# A nanobody interface with a DUF2188 domain-containing protein

The target was a DUF2188 domain-containing protein.

Target sequence: MKKKLDDVWTVVYKDHDEEPMAFSYYSKTDAEIAKQTIEKSNGTQLVNEKEEVVGHIHLDWVYLIQGRLIKTD

Starting nanobody, numbered sequentially along the chain: QVQLQESGGGLVQAGGSLRLSCAASGTPFRIYDMGWYRQAPGKEREFVATISSGGSTNYADSVKGRFTISRDNAKNTVYLQMNSLKPEDTAVYYCAVSFPLRPSGSYALYYWGQGTQVTVSS

Backbone model:
């Protein structure tokens, strides 16, 4: 199977009581904005659609890494 | 500090159309999920439509086929085209910006708009 390689920029983070999560972007600029957004959310409240507090964000770490997206035929 | 400004609400007869807009400022829009919610008097706020940062859309069953959500990232704006309006669509419509910070289905709704009134008369 022939590989296709696309560069991606992945923001990986850990909200303290949750499993790690990641978002990947083709644009480094978009990934940088996402990382800043996630960092600014630290210590903020999570709300539901009724504006009731359902939790808080407590970030252990946030990283931006370069990766490859391999698209298989 | 995202600021959300809704517009386009008003009074319309049943069968009519309205287009709601929500302009966001304070950060580039393209990385966020956007949505519309509504609240009728005496009822709980309910989901209407969402559009992901990647452009994927989802709709409440009650509006499928009649409402269309779209986004213009250059203008930091999300739209809700509402066609074939019914009196039961009468509500305050709220724009929301989110980033899904938790895999558990709980979400960060970073900001809500102030709401725009839509009234559909019979």
């Amino acid at each position: 199977m022939k590989k296709k390689l696309d560069d991606v920029w992945t923001v990986v983070y850990k909200d303290h009581d949750e499993e790690p999560m990641a978002f990947s972007y083709y644009s480094k600029t978009d990934a940088e904005i996402a990382k800043q957004t996630i960092e600014k959310s630290n210590g903020t409240q999570l709300v539901n659609e009724k504006e009731e507090v359902v939790g808080h964000i407590h970030l252990d770490w946030v990283y931006l890494i370069q990766g490859r997206l391999i698209k298989t035929d | 500090q995202v600021q959300l400004q809704e517009s386009g609400g008003g009074l319309v007869q049943a069968g009519g159309s309205l287009r709601l807009s929500c302009a966001a400022s304070g950060t580039p829009f393209r990385i966020y999920d956007m949505g519309w919610y509504r609240q009728a008097p005496g009822k709980e706020r309910e989901f209407v439509a969402t559009i992901s940062s990647g452009g994927s859309t989802n709709y409440a069953d009650s509006v499928k086929g009649r409402f269309t959500i779209s986004r213009d990232n250059a203008k930091n704006t999300v739209y809700l085209q509402m066609n074939s309006l019914k009196p039961e669509d009468t509500a305050v419509y709220y724009c929301a910006v989110s980033f899904p910070l938790r895999p558990s289905g709980s979400y960060a709704l970073y900001y809500w708009g102030q709401g725009t009134q839509v009234t559909v008369s019979s």

Nothing was measured in a lab: every structure and every effect was predicted by computation.

## The CDR3 and CDR1 loops

The first candidate carried L101→M and R102→K in CDR3, and its predicted effect was inconsequential. M101 kept leucine's backbone hydrogen bond to target Y13 and its packing on target I38 and I57, while adding packing on Y13 and L46. K102 kept the salt bridge to target E18 and reached M21, but lost arginine's links to target D15, L46 and the H56 backbone. The pose also shifted, and gains may have offset losses. The starting design remained the parent, the best design so far and the basis for the next swaps.

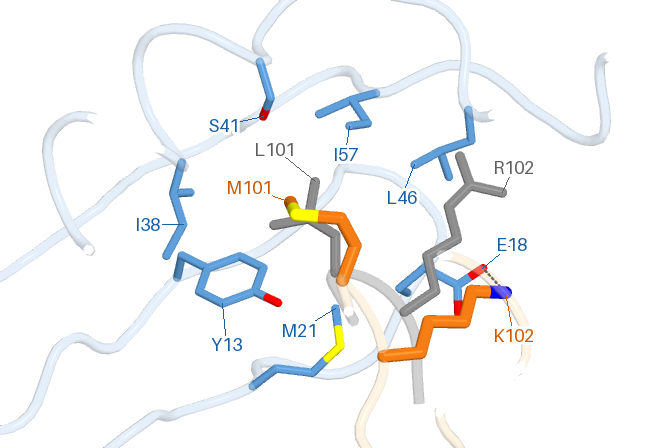
L101→M and R102→K near target Y13, E18, I38 and I57, with old side chains gray, new ones orange and target residues blue. Dashes in these pictures mark polar contacts in a single prediction; only those that persist from model to model count as bonds in the text.

Judged against the parent, I31→F with P103→F conferred greatly diminished predicted binding. In CDR1, I31 had nestled among target Y25, D30, I33 and A34, while P103 in CDR3 lay on target M21. The candidate could not be placed reliably. Either ring may have been too bulky for its site.

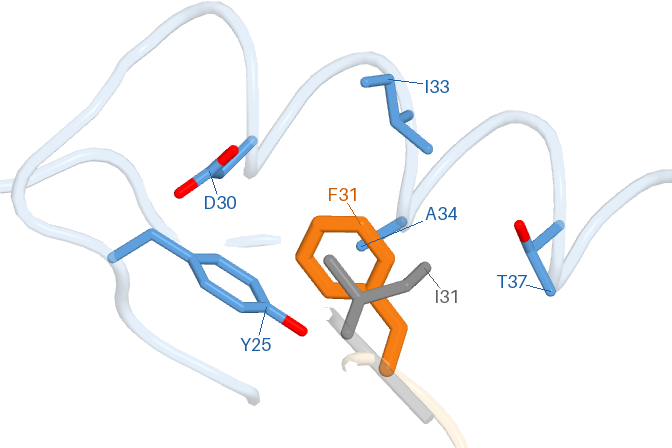
I31→F beside target Y25, D30, I33 and A34.

Carrying P100→I and L101→V, the binder was severely impaired in modelled binding, and its pose became uncertain. P100 had only grazed target Y13 and F23, but its rigid ring may have shaped CDR3. The shorter valine may also have fallen short of target I38 and I57.

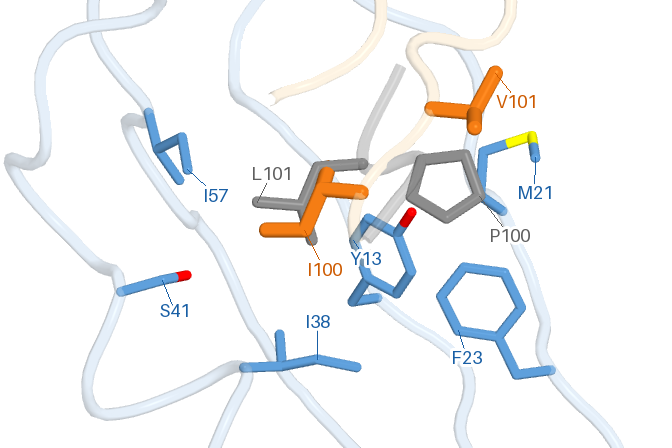
P100→I and L101→V among target Y13, F23, I38 and I57.

For I31→Y with R102→Y, the computed verdict was strongly detrimental, and no dependable complex emerged. Tyrosine could not reproduce arginine's salt bridges to target D15 and E18, and position 31 again received a large ring. Either swap could have been responsible.

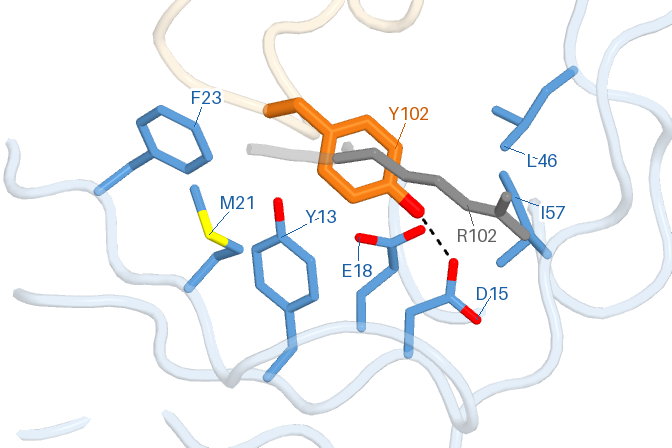
R102→Y near target D15, E18 and L46.

Relative to the parent, Y32→Q with A108→L gave much weaker predicted binding. Y32 in CDR1 had both packed on and hydrogen-bonded to target T37, whereas A108 in CDR3 had only brushed target L46. With no trustworthy new pose, loss of the ring and crowding by leucine were both plausible causes.

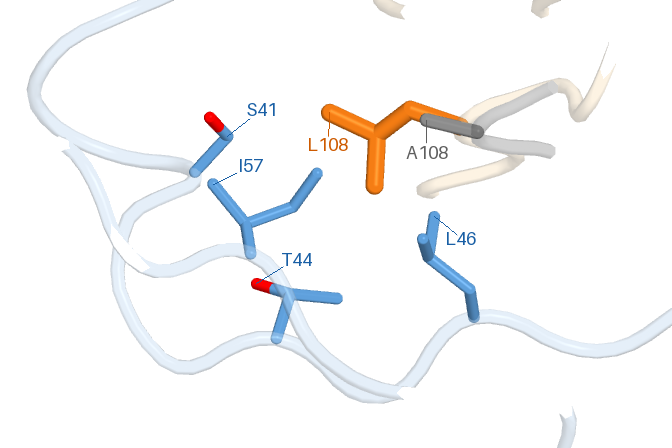
A108→L near target S41, T44, L46 and I57.

## Along the target helix

With F29→L in CDR1, the binder was essentially unchanged in predicted binding. Neither side chain held a steady contact with the target. Binder Y107, Y110 and W112 lost packing on target N48, T37 and E51 respectively, suggesting that those contacts mattered little. The swap was not kept.

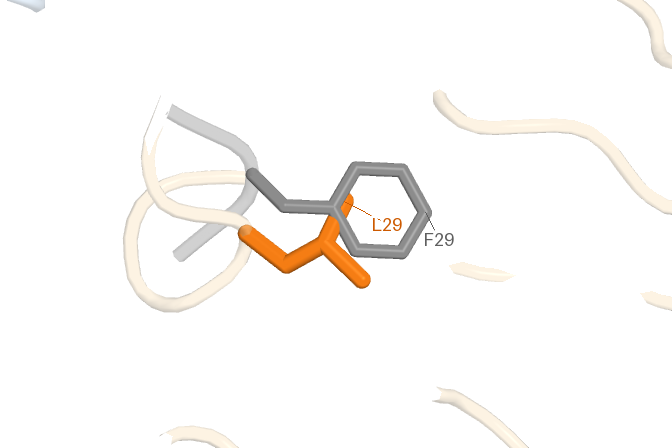
F29→L, with no target residue near enough to be drawn.

The computed verdict on I31→A was strongly detrimental. Isoleucine had spanned target Y25 and the helix residues D30, I33 and A34, and the alanine candidate found no convincing pose. This lone swap suggested that the patch needed hydrophobic filling. The earlier aromatic candidates hinted at a limit on size or shape too, although each had carried a second swap.

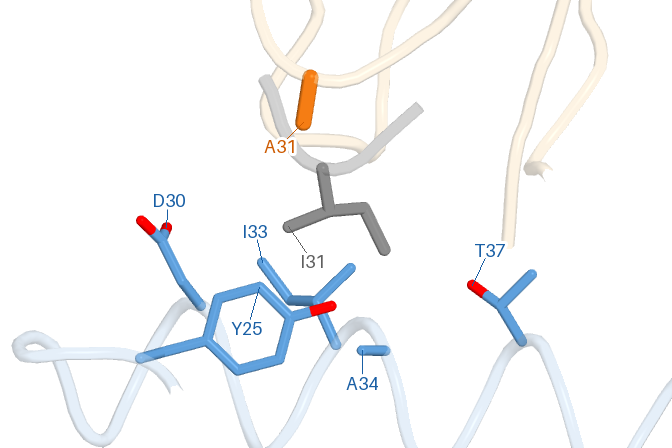
I31→A facing target Y25, D30, I33 and A34.

Judged against the parent, R30→L conferred diminished predicted binding. The CDR1 arginine had packed against target D30 and formed a salt bridge with it. Leucine offered no charge to pair with that acid, which may explain why the binder's placement became unreliable.

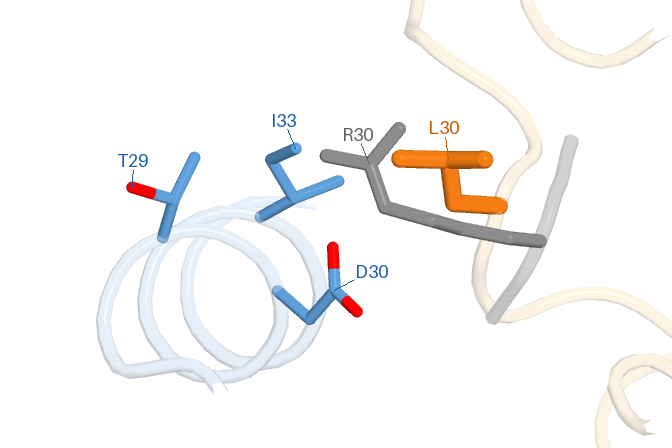
R30→L beside target T29, D30 and I33.

Carrying R30→K and L101→Y, the binder was greatly impaired in expected binding and lacked a well-defined pose. Lysine preserved the charge that had paired with target D30, though with less reach. Tyrosine brought a large, polar-tipped ring to leucine's site on target I38 and I57. Crowding there was plausible, but the swaps were not separated.

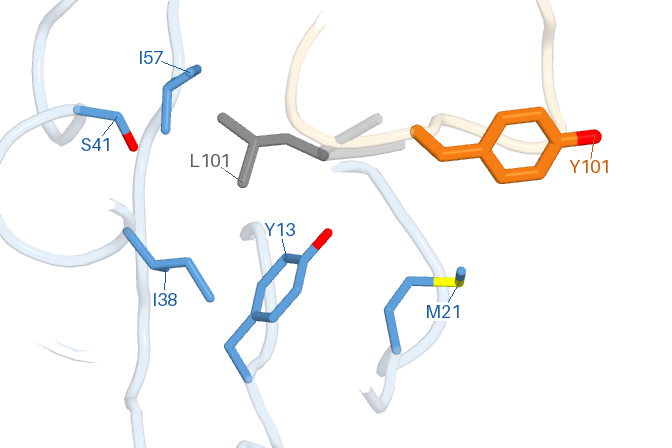
L101→Y among target Y13, M21, I38 and I57.

For P28→T in CDR1 with Y110→L in CDR3, the predicted verdict was beneficial. P28 had packed on target I33, which threonine only skimmed. Y110 had packed on target T37 and S41, whereas leucine just brushed T37, and binder W112 lost its packing on target E51. These lighter contacts did not explain the gain. Both swaps passed into the new parent.

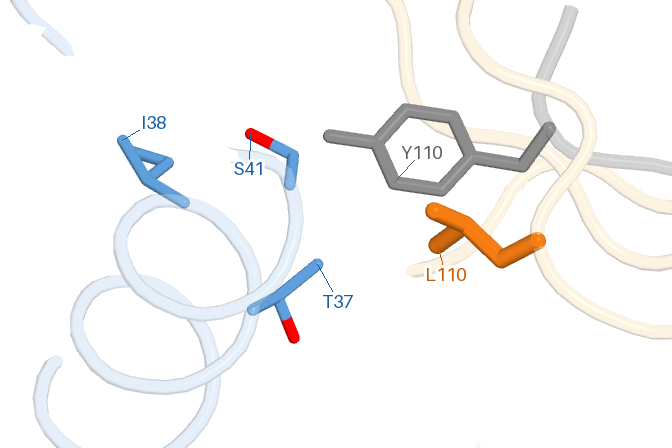
Y110→L beside target T37, I38 and S41.

Against this parent, Y32→K conferred sharply diminished modelled binding, with no reliable pose. Tyrosine had given target T37 both a packing surface and a hydrogen bond, a combination that a flexible, charged lysine presumably could not supply.

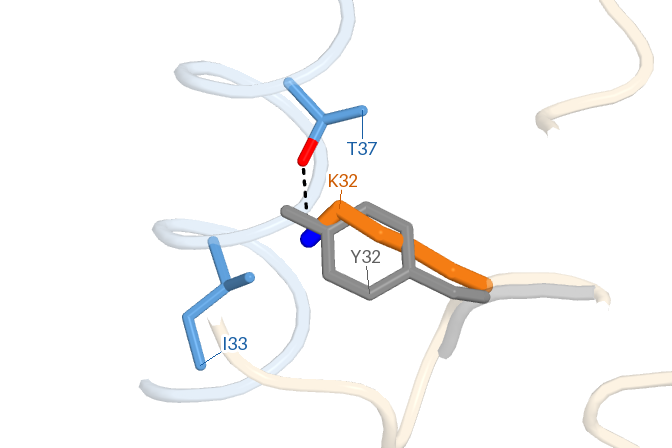
Y32→K next to target I33 and T37.

Bearing T28→N and Y32→S, the binder was impaired in predicted binding, and its position on the target was uncertain. T28 had scarcely touched target I33, so removing the ring from target T37 seemed the likelier cause. That reading fitted the glutamine and lysine candidates, though asparagine could have contributed.

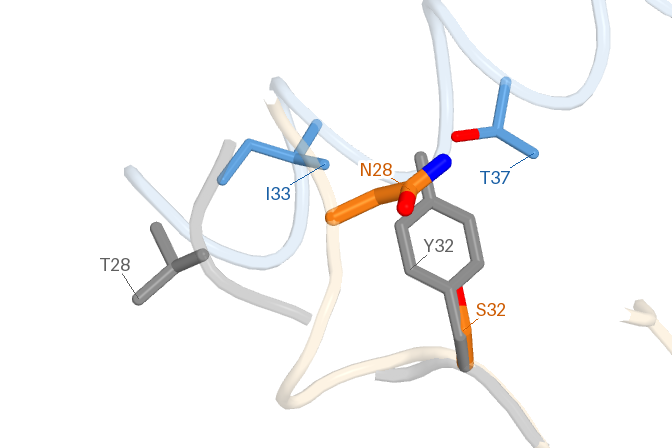
T28→N and Y32→S, laid onto the parent's pose, near target I33 and T37.

## CDR3 against the target strands

The computed verdict on R102→K with S106→T was detrimental. This time lysine kept the salt bridges to target D15 and E18 and the packing on L46, but again lacked arginine's hydrogen bond to the target H56 backbone. Threonine packed on target V54, which serine had only grazed along with L46 and V47. The missing bond or the added branch may have been costly, although lysine had been tolerated alongside L101→M.

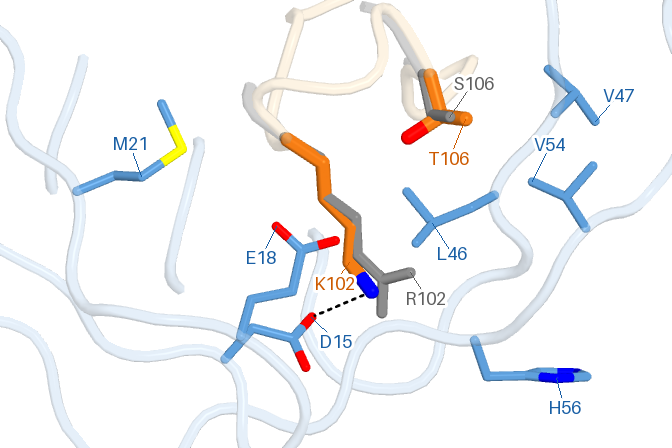
R102→K and S106→T near target D15, E18, L46, V54 and H56.

Judged against the parent, S106→A conferred greatly improved predicted binding. Like serine, alanine only lightly touched target L46, V47 and V54, so the contacts alone did not account for the effect. A hydroxyl beside three nonpolar residues may have paid a price for shedding water, which alanine would avoid without adding threonine's bulk. This candidate became the parent.

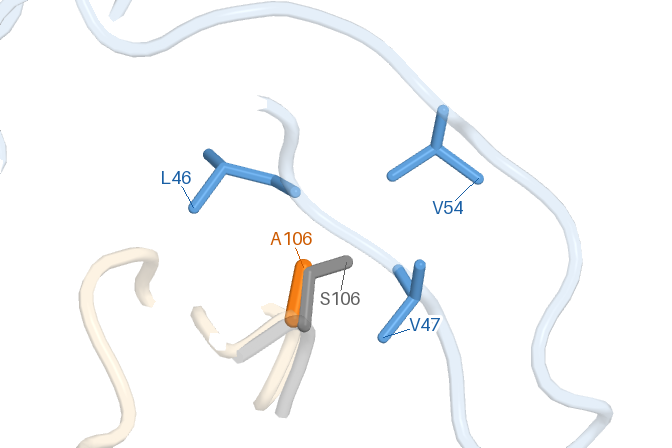
S106→A beside target L46, V47 and V54.

Carrying R102→L and Y107→W, the binder was severely impaired in modelled binding. Leucine still packed on target L46 but lost both salt bridges and the bond to the target H56 backbone. Tryptophan kept tyrosine's backbone-to-backbone hydrogen bond with target V47, while its packing moved from V47 and N48 to N48 and E49. Binder A106 and L110 gained packing on target L46 and T37 respectively. The lost charge pairing was the likelier cause of the decline, though it was not isolated.

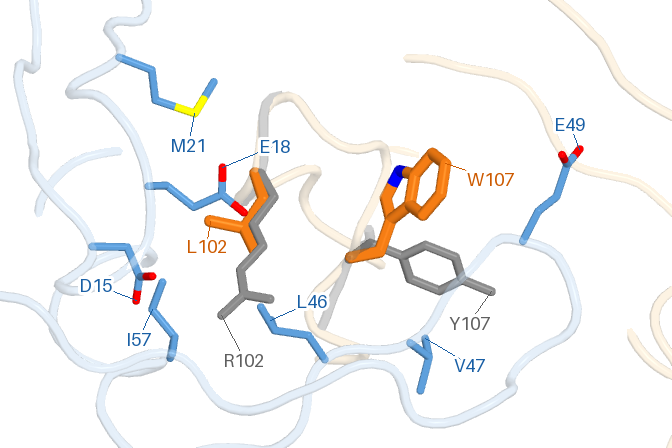
R102→L and Y107→W near target D15, E18, L46, V47 and E49.

## The framework face and the target's E49 loop

For the CDR3 swaps S98→L and G105→E, the predicted verdict was beneficial. Position 98 made no steady target contact before or after. Glycine had made none either, and glutamate brought a like charge near target E49, ordinarily a liability. Elsewhere, binder Y107 lost packing on target V47, but framework Y37 and F47 gained packing on target E49, and Y37 hydrogen-bonded to its backbone. The benefit may therefore have been indirect, perhaps through how CDR3 seated the framework. Both swaps were carried forward.

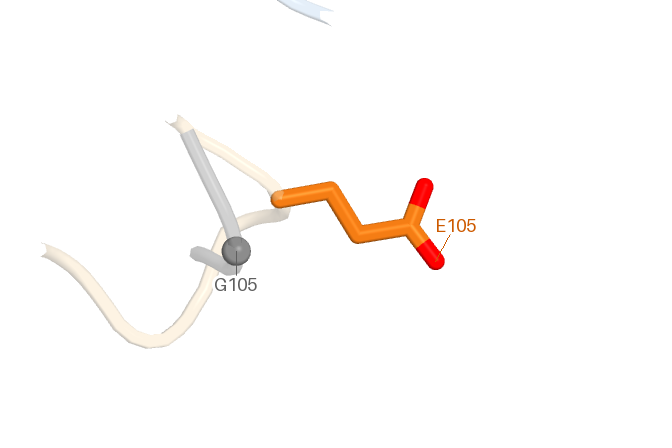
G105→E, with no target residue close enough to be drawn.

Relative to that parent, R30→E with T50→R conferred greatly diminished predicted binding. Glutamate replaced the salt bridge to target D30 with neighbouring negative charges. In CDR2, T50 had packed on and hydrogen-bonded to target E49, which arginine hardly touched despite its complementary charge. Binder Y37 also lost its hold on target E49, and F47 its packing on target K50. Both sites probably suffered, and the parent was retained.

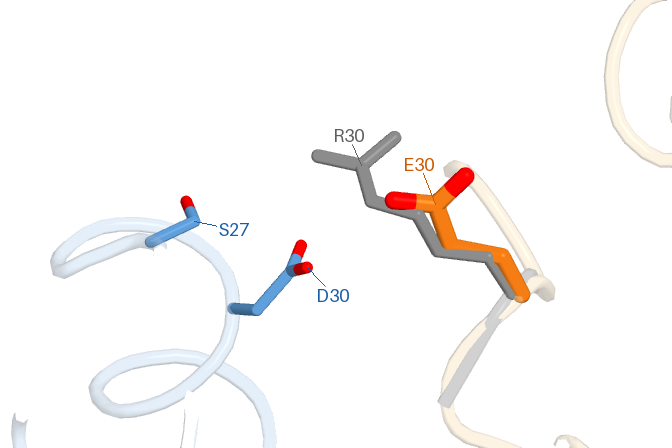
R30→E near target S27 and D30.

## The whole interface

The best design carried P28→T, S98→L, G105→E, S106→A and Y110→L. Its predicted binding was far better than that of the starting nanobody, and its interface was modelled with confidence.

Final sequence: QVQLQESGGGLVQAGGSLRLSCAASGTTFRIYDMGWYRQAPGKEREFVATISSGGSTNYADSVKGRFTISRDNAKNTVYLQMNSLKPEDTAVYYCAVLFPLRPSEAYALLYWGQGTQVTVSS

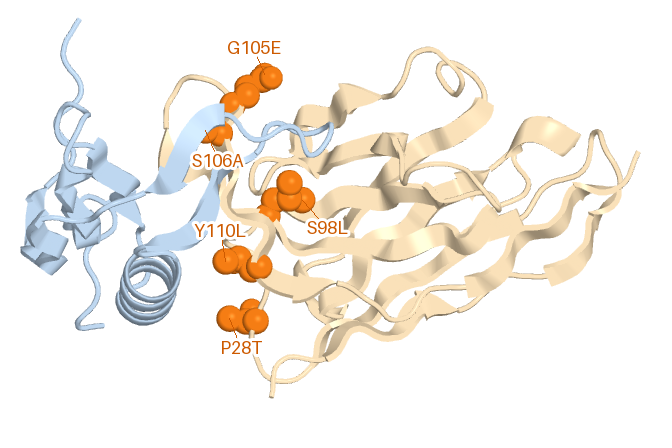
The final complex, with the target pale blue, the binder pale orange and side chains that differ from the start as orange spheres.

Along the target helix, the predictions favored arginine at binder position 30 opposite target D30, a medium-sized aliphatic isoleucine at 31, and tyrosine at 32 against target T37. In CDR3 they favored leucine at 101, or possibly methionine, against target I38 and I57. Arginine was preferred at 102, where it joined target D15, E18 and the H56 backbone, and a small nonpolar alanine at 106 gave the clearest single gain. Binder Y37, F47, T50 and N58 surrounded target E49 with packing and hydrogen bonds in the final model. Binder T28 with L110, and L98 with E105, were supported only as pairs.

The predictions disfavored shrinking binder I31, replacing the ring of Y32, and removing the positive charge of R30. Less certainly, because the evidence came from paired swaps, they also argued against an acid at 30, aromatic rings at 31 or 101, uncharged residues at 102, arginine at 50, and loss of the CDR3 prolines at 100 and 103.